# Designing an antibody against a PspA-associated domain

An aspartate sits on a helix among leucines in the target, a PspA-associated domain-containing protein from Bacillota. In the starting antibody Fv, a VL loop hydrogen-bonds to it through its backbone.

Target sequence: MIIRVLTEGQYRLDGNALAELDAMDDSLLDAVGAGDEQQFAERLRQVVELVQTRGKRIPDDELVESDLVIPAPDTTLEEARELFAGYPRNLR

Starting design: VH: EVQLVESGGGLVQPGGSLRLSCAASGFTFSDYFMNWVRQAPGKGLEWVGQIRSKAYSYTTHYAESVKGRFTISRDDSKNSLYLQMNSLKTEDTAVYYCARDYDIRGGIDYWGQGTTVTVSS VL: DIVMTQTPLSLSVTPGQPASISCKSSQSLEKLIFKPAFNWVLQKPGQSPQRLIYEVSNRASGVPDRFSGSGSGTDFTLKISRVEAEDVGVYYCMQSKGPYTFGQGTKLEIK

Predicted complex (target, then binder):
């Protein structure tokens, strides 16, 4: 699976790292639902760290489509709500 | 071209055993999770279980209705998926489909033609 | 297990008319990074099932653009803008978030 982290680049992520990312997705969604800025920032940082440490970076000169896009590591909760406006259940 | 061909279906008595096989071709079999899905005559689809890829340590998951009686295995060197069915019940009568999963999120993207299992006295 | 409930269970449609199938899940299928693990499967008469829609709204290869999927949370819809004779079969919704479960199926017939 090819993942773009905005401002950081593209990574190939496979195996149990994807399963860990899937679990962290739920944790990040919980932080958005709770409206907890500090928790959101920490969990987003952990998500980006997982992708960057467990993934294989794809060189910037390779033209590969991404399967997933993750916000920049410094994205705020409010910015994330704008990016995820398609999630009406958890974003008010 | 992705192909999934099931075999090993037949008639078996209650309490008996049967082993189904699925031959895969047209893709790198070892990269994919594989599923068994069944359909009783005139009924809907029921997921039986899944075996994950080598990257996920070949872990298996089963529907509660078959847990302890059915075992899913694979042989990546033969591009083959297996379903060992023990302690068969009349309720296990169905067409059994081999089904390819893309990843932990993708669900089923390709289905075989099915093999028929009949459990009857 | 996540229960998938389809309505209607049977649908008879005049050719060229629209059709709509609803599916409700007993739990939210939403994710933040990953797309929702919600799919539509079609089984035509005498055939194996085939993938129709994946990740809520993405048409599988070869699926005509008269098919569209939508929804979020627990509520999902399949629409056919103009039903054709080749569209007859049983439509299943499916979730792949937990142990896979299917809806009961919706039989589509031509009137």
């Amino acid at each position: 699976m090819i993942i773009r982290v905005l401002t950081e680049g593209q990574y190939r992520l496979d195996g149990n790292a994807l399963a860990e990312l899937d679990a962290m997705d739920d944790s990040l969604l919980d932080a958005v639902g709770a409206g907890d800025e500090q928790q959101f920032a920490e969990r987003l940082r952990q998500v980006v760290e997982l992708v960057q440490t467990r993934g294989k970076r794809i060189p910037d000169d390779e033209l590969v489509e991404s399967d997933l896009v993750i916000p920049a590591p410094d994205t705020t909760l409010e910015e994330a709500r704008e990016l995820f406006a398609g999630y009406p259940r958890n974003l008010r | 071209e992705v192909q999934l061909v099931e075999s090993g279906g037949g008639l078996v008595q209650p309490g008996g055993s049967l082993r189904l096989s699925c031959a895969a071709s047209g893709f790198t079999f070892s990269d994919y999770f594989m599923n068994w899905v069944r359909q009783a005559p005139g009924k809907g689809l029921e997921w039986v279980g899944q075996i994950r890829s080598k990257a996920y340590s070949y872990t298996t998951h089963y529907a509660e209705s078959v847990k302890g009686r059915f075992t899913i295995s694979r042989d990546d060197s033969k591009n083959s998926l297996y379903l060992q069915m023990n302690s068969l019940k009349t309720e296990d009568t169905a067409v059994y489909y081999c089904a390819r999963d893309y990843d932990i999120r993708g669900g089923i993207d390709y289905w075989g033609q099915g093999t028929t299992v009949t459990v009857s006295s | 297990d996540i229960v998938m409930t389809q309505t209607p269970l049977s649908l008879s449609v005049t050719p060229g008319q629209p059709a709509s199938i609803s599916c409700k899940s007993s739990q939210s299928l939403e994710k933040l990074i990953f797309k929702p693990a919600f799919n539509w499967v079609l089984q035509k008469p005498g055939q194996s099932p085939q993938r129709l829609i994946y990740e809520v709204s993405n048409r599988a290869s070869g699926v005509p653009d008269r098919f569209s999927g939508s929804g979020s949370g627990t509520d999902f819809t399949l629409k056919i803008s103009r039903v054709e004779a080749e569209d007859v079969g049983v439509y299943y919704c499916m979730q792949s978030k937990g142990p896979y479960t299917f809806g009961q199926g919706t039989k589509l017939e031509i009137k």

That aspartate is Asp25. Binder residues are marked VH or VL, and unmarked residues belong to the target. Numbering runs sequentially along each chain, without an antibody scheme. All structures and binding effects here are computed predictions, and none has been measured.

Each trial alters the parent sequence, the best design so far, and a replacement is carried forward only where stated.

## The CDR-L1 loop

Problem: VL Ile33 lies against Asp25, Leu28, Val47 and Ile70. What is the predicted binding outcome of VL I33Q?

Solution: A reduction, with no reliable pose. A polar amide probably suits this largely hydrophobic pocket poorly.

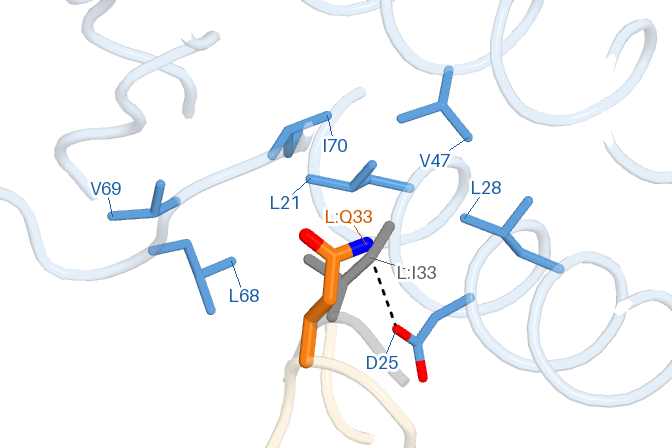
VL I33Q near Asp25, Leu28, Val47 and Ile70, with the old side chain gray, the new one orange and target residues blue. Here and below, any dashes link polar atoms that lie close in one sampled model; some don't hold up in repeat predictions, and the text doesn't count them.

Problem: VH Asp103 grazes Met1, while VL Phe34 rests on Met1, Leu21, Asp22, Asp25 and Leu68. Would VH D103L + VL F34Q be expected to bind less well than the parent sequence?

Solution: Yes, less well, and its placement is uncertain. Losing the aromatic ring is a plausible cause, but the two effects cannot be separated.

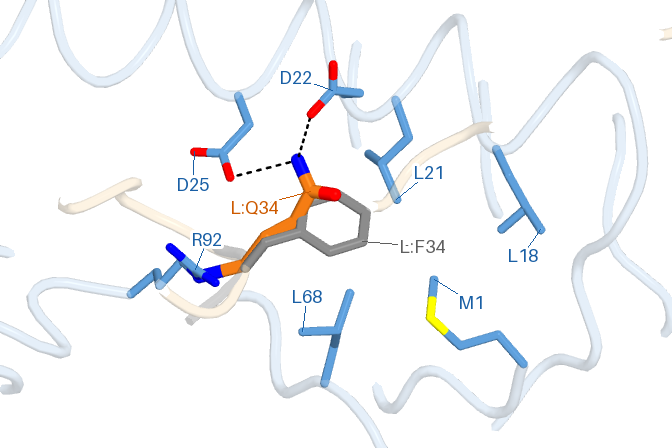
VL F34Q with the target's Met1, Leu21, Asp22, Asp25 and Leu68.

Problem: VL Leu32 touches Leu28, Leu29, Phe84 and Tyr87. What verdict describes the modelled binding consequence of VL L32H?

Solution: Decline. No dependable pose emerges, and histidine may be too polar for this greasy patch.

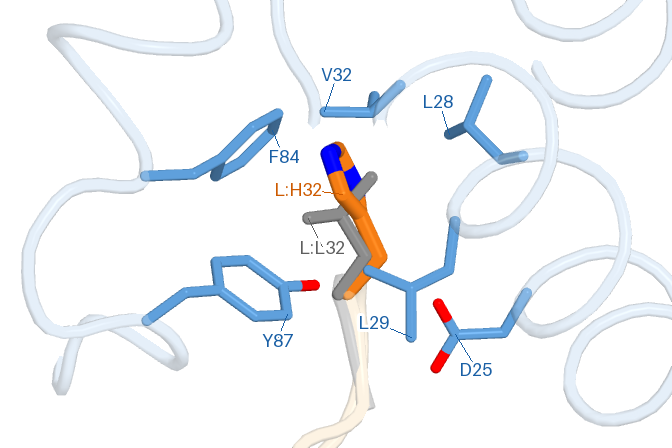
VL L32H beside the target's Leu28, Leu29, Phe84 and Tyr87.

Problem: VL Phe34 spans the surface from Met1 and Leu68 to Asp22 and Asp25. What does VL F34R do to predicted binding?

Solution: It reduces it, leaving the geometry unresolved. The nearby acids apparently cannot compensate for placing a charge where the ring covers nonpolar surface.

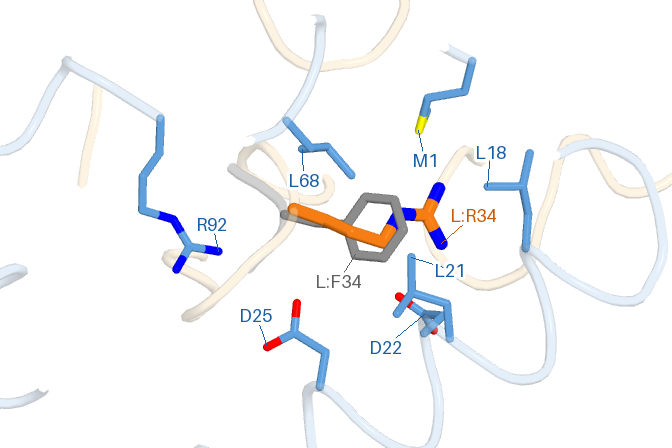
VL F34R with the target's Met1, Asp22, Asp25 and Leu68.

Problem: VL Lys31 forms salt bridges with Asp22 and Asp26 and hydrogen-bonds to the Asp22 backbone. Is VL K31L predicted to bind less well than the parent sequence?

Solution: Yes, less well, with no trustworthy pose. The likely reason is that leucine's side chain offers neither a charge nor a hydrogen-bond donor.

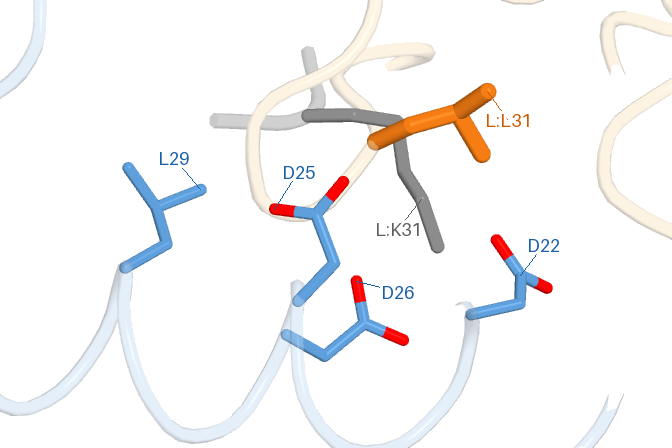
VL K31L laid onto the earlier design's pose, near the target's Asp22, Asp25 and Asp26.

Problem: VL Ile33 reaches Leu28, Val47 and Ile70. What is the computed binding consequence of VL I33H?

Solution: Decline. The new contacts are uncertain, but a flat, polar ring seems a poor substitute for a branched hydrocarbon.

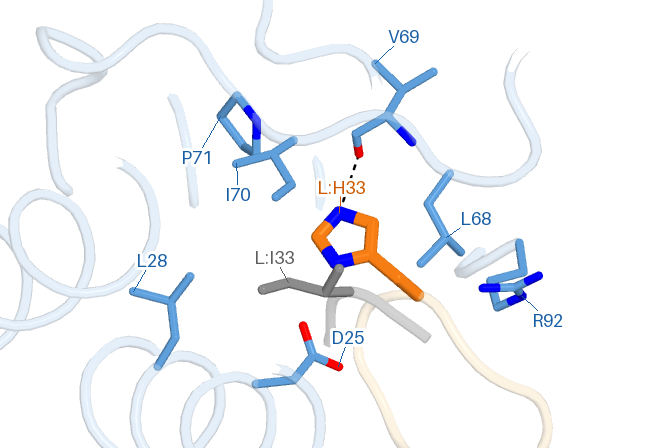
VL I33H among the target's Asp25, Leu28, Leu68 and Ile70.

Problem: VL Lys35 and VL Phe38 make no lasting contact with the target. What is the predicted binding outcome of VL K35G + VL F38L?

Solution: A reduction, without a settled pose. Contacts do not explain it, though either residue might support the loop's shape.

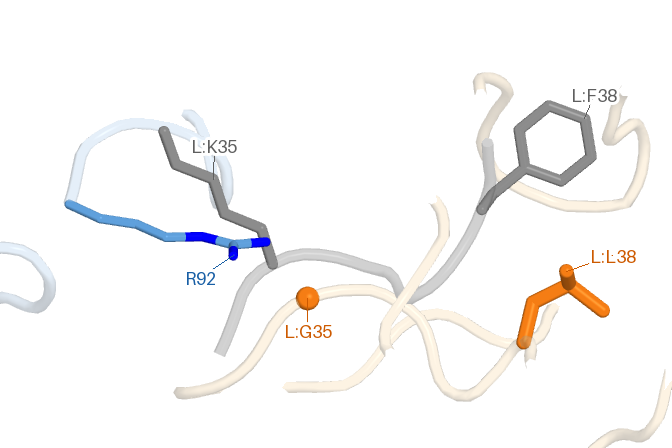
VL K35G + VL F38L with the target's Arg92.

## The VH loops and CDR-L3

Problem: VH Ile104 in CDR-H3 touches Ala19, while VL Gly98 in CDR-L3 has no consistent target contact. Would VH I104P + VL G98K be expected to bind less well than the parent sequence?

Solution: No, it is predicted to bind better, and both replacements are carried forward. VH Pro104 only brushes Leu18 and VL Lys98 finds no steady partner on the target, so the contacts give neither one the credit.

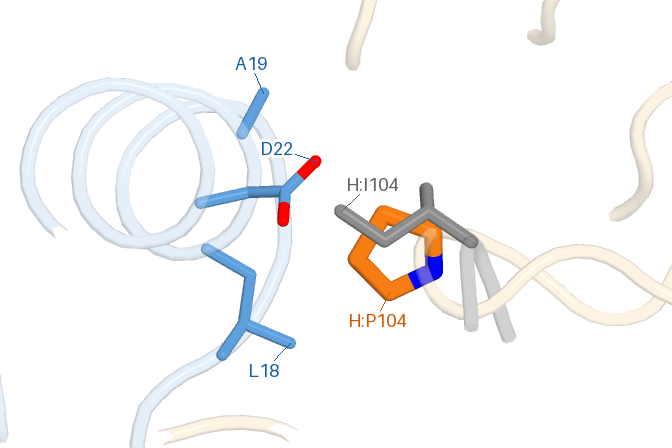
VH I104P near the target's Leu18, Ala19 and Asp22.

Problem: VH Ala55 in CDR-H2 skims Gly15 and Asn16. Which word sums up the modelled binding consequence of VH A55S?

Solution: Improvement. VH Ser55 joins the parent sequence, hydrogen-bonding to Asn16 backbone to backbone. Since that bond does not use the hydroxyl, serine may help by adjusting the loop's conformation.

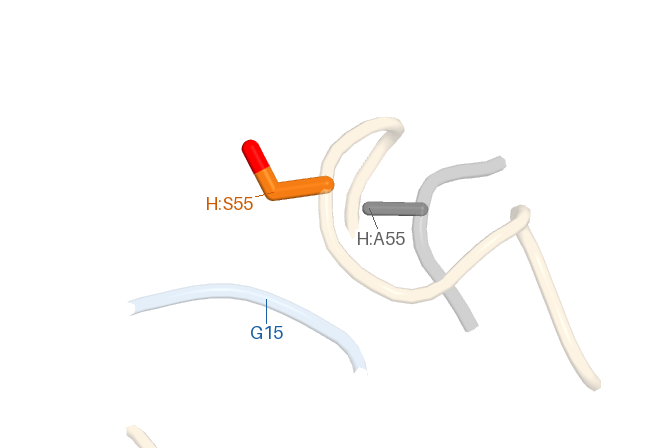
VH A55S beside the target's Gly15.

## CDR-L1 along the acidic helix

Problem: VL Lys31 still pairs with Asp22 and Asp26. What is the computed binding outcome of VL K31H?

Solution: A large reduction, with no reliable placement. Histidine is shorter and mostly neutral, so, like leucine, it probably cannot sustain the salt bridges.

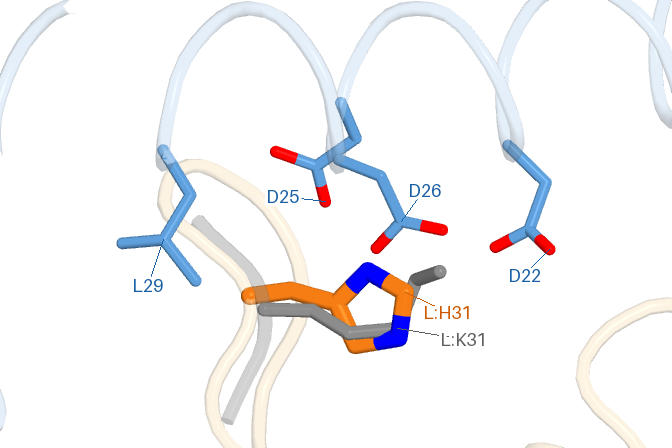
VL K31H with the target's Asp22, Asp25, Asp26 and Leu29.

Problem: VL Phe34 now touches Leu18 as well as Met1, Leu21, Asp22, Asp25 and Leu68. Is VL F34N predicted to bind less well than the parent sequence?

Solution: Yes, far less well, and the pose is uncertain. A small amide presumably leaves much of this broad surface uncovered.

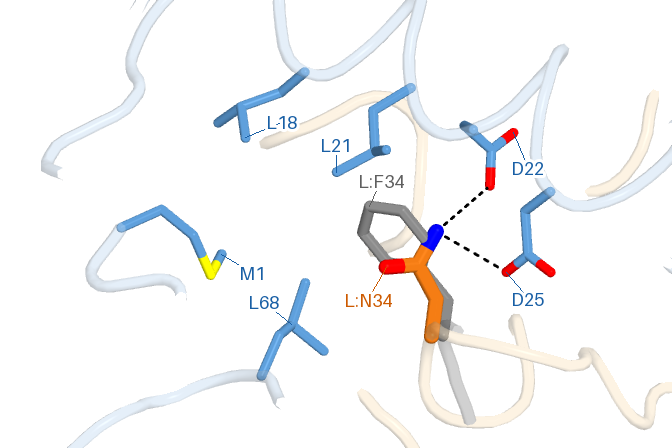
VL F34N among the target's Met1, Leu18, Leu21 and Leu68.

Problem: VL Ile33 now nestles against Asp25, Val47, Leu68 and Ile70. In brief, what is the predicted binding consequence of VL I33L?

Solution: Decline. Leucine keeps the backbone bond to Asp25 and touches Leu28, but loses Val47, Leu68 and Ile70. Contacts between CDR-H2 and the target's Gly15 and Asn16 also rearrange. Moving the side chain's branch point seems enough to spoil the fit.

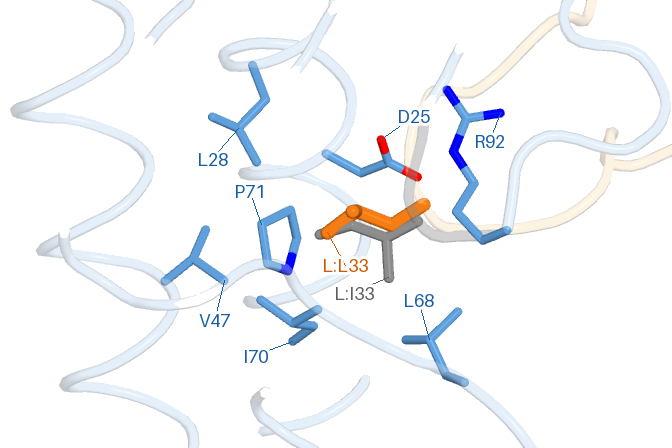
VL I33L with the target's Asp25, Leu28, Val47, Leu68 and Ile70.

## CDR-H3 and CDR-H1

Problem: VH Pro104 rests against Leu18 in the parent sequence. What is the modelled binding outcome of VH P104I?

Solution: An improvement, and it is carried forward. The restored isoleucine meets Leu18, Ala19 and Asp22, probably covering the helix better. This hints that VL G98K drives the earlier paired gain, although it is never tested alone.

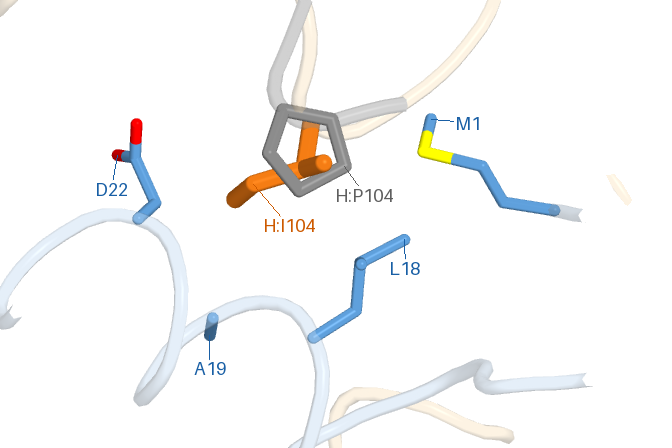
VH P104I near the target's Met1, Leu18, Ala19 and Asp22.

Problem: VH Phe33 in CDR-H1 has no persistent target contact. Would VH F33Y be expected to bind less well than the parent sequence?

Solution: Yes, far less well. Tyrosine adds only a hydroxyl and also makes no lasting contact with the target, so the interface leaves this loss unexplained.

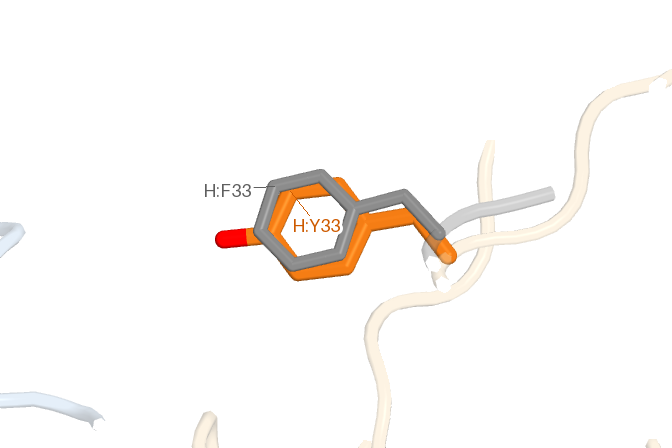
VH F33Y, with no target residue close enough to draw.

## The hydrophobic patches and CDR-H2

Problem: VL Leu32 lies against Leu28, Leu29 and Phe84. In brief, what is the computed binding consequence of VL L32I?

Solution: Essentially none, so the parent sequence keeps leucine. Isoleucine retains those contacts and the backbone bond to Asp25, and adds Val32. This patch appears to accept either shape.

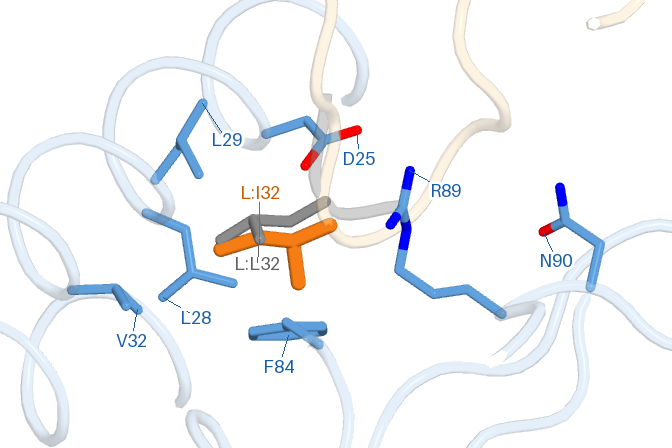
VL L32I beside the target's Leu28, Leu29, Val32 and Phe84.

Problem: VH Ser55 bonds to the Asn16 backbone, and VL Phe34 covers the patch around Met1, Leu21 and Leu68. What is the predicted binding outcome of VH S55G + VL F34K?

Solution: A large reduction, with no dependable pose. This fits the other losses on replacing VL Phe34, though glycine may also loosen CDR-H2.

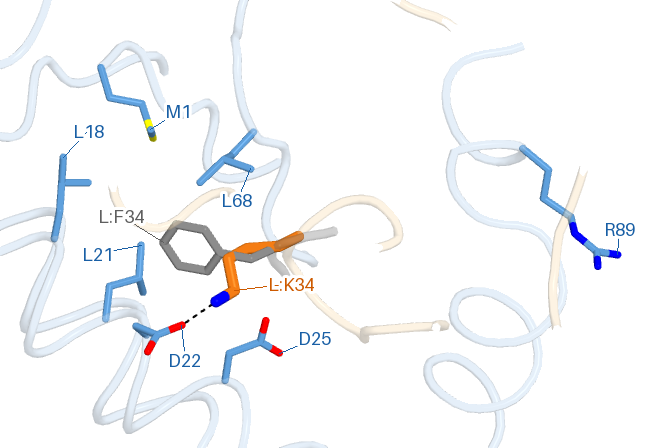
VL F34K with the target's Met1, Leu18, Leu21 and Leu68.

Problem: VL Ile33 bonds to Asp25 through its backbone while its side chain meets Val47, Leu68 and Ile70. Is VL I33N predicted to bind less well than the parent sequence?

Solution: Yes, far less well, and its contacts cannot be assigned. Burying an amide here probably costs hydrogen bonds to water that the pocket cannot replace.

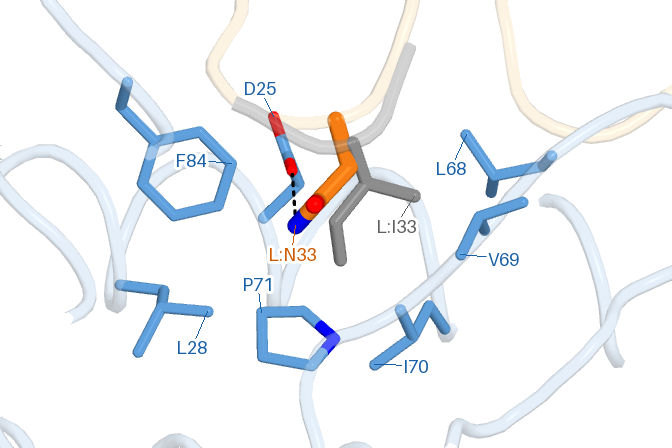
VL I33N near the target's Asp25, Leu28, Leu68 and Ile70.

Problem: VL Ile33 sets a branched side chain against Val47, Leu68 and Ile70. In brief, what is the modelled binding consequence of VL I33M?

Solution: Steep decline. Methionine keeps Asp25 and Ile70 and gains Leu28, but loses Val47 and Leu68. As with leucine, hydrophobicity seems insufficient without isoleucine's shape.

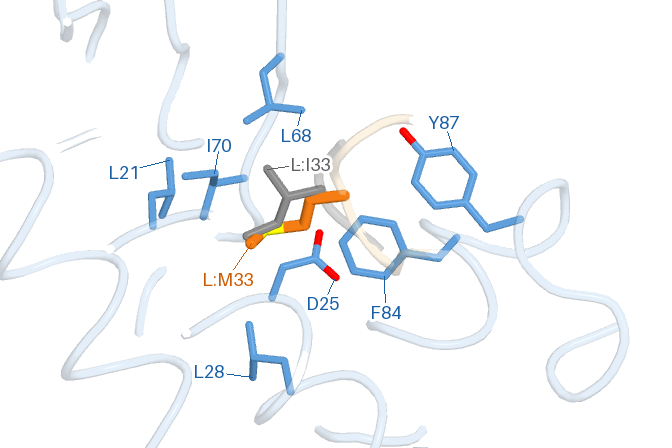
VL I33M among the target's Asp25, Leu28, Leu68 and Ile70.

## The whole interface

The best design carries VH A55S + VL G98K, with VH Ile104 restored. It has a confidently modelled interface and is predicted to bind far better than the starting design.

Final design: VH: EVQLVESGGGLVQPGGSLRLSCAASGFTFSDYFMNWVRQAPGKGLEWVGQIRSKSYSYTTHYAESVKGRFTISRDDSKNSLYLQMNSLKTEDTAVYYCARDYDIRGGIDYWGQGTTVTVSS VL: DIVMTQTPLSLSVTPGQPASISCKSSQSLEKLIFKPAFNWVLQKPGQSPQRLIYEVSNRASGVPDRFSGSGSGTDFTLKISRVEAEDVGVYYCMQSKKPYTFGQGTKLEIK

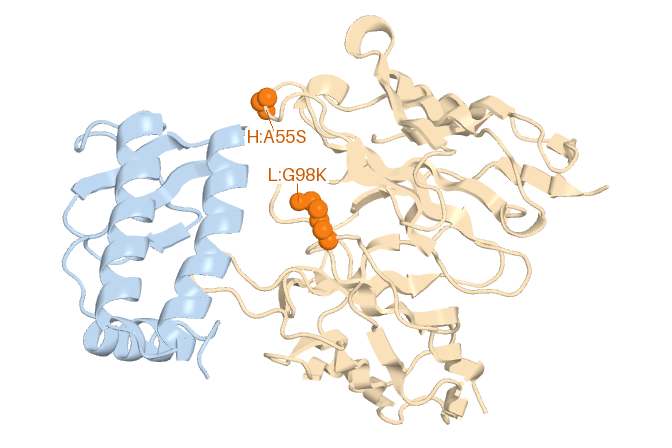
The final complex, with the target pale blue, the binder pale orange and the side chains from VH A55S + VL G98K as orange spheres.

The predictions favor a CDR-L1 loop whose backbone grips Asp25 from VL positions 32 to 34. Around that anchor, they favor a long, positive lysine at VL 31 for Asp22 and Asp26, and leucine or isoleucine at VL 32 for Leu28, Leu29 and Phe84. VL 33 does best with isoleucine against Val47, Leu68 and Ile70. At VL 34, phenylalanine outperforms the polar and charged alternatives tried, while other hydrophobic residues remain untested.

On VH, the predictions prefer Ser55 beside Asn16 and Ile104 across Leu18, Ala19 and Asp22. VL Lys98 may help indirectly. They disfavor removing the charge at VL 31, placing polar side chains at VL 32 to 34, or reshaping VL Ile33. They also argue against treating residues without target contacts as free to change, especially VH Phe33.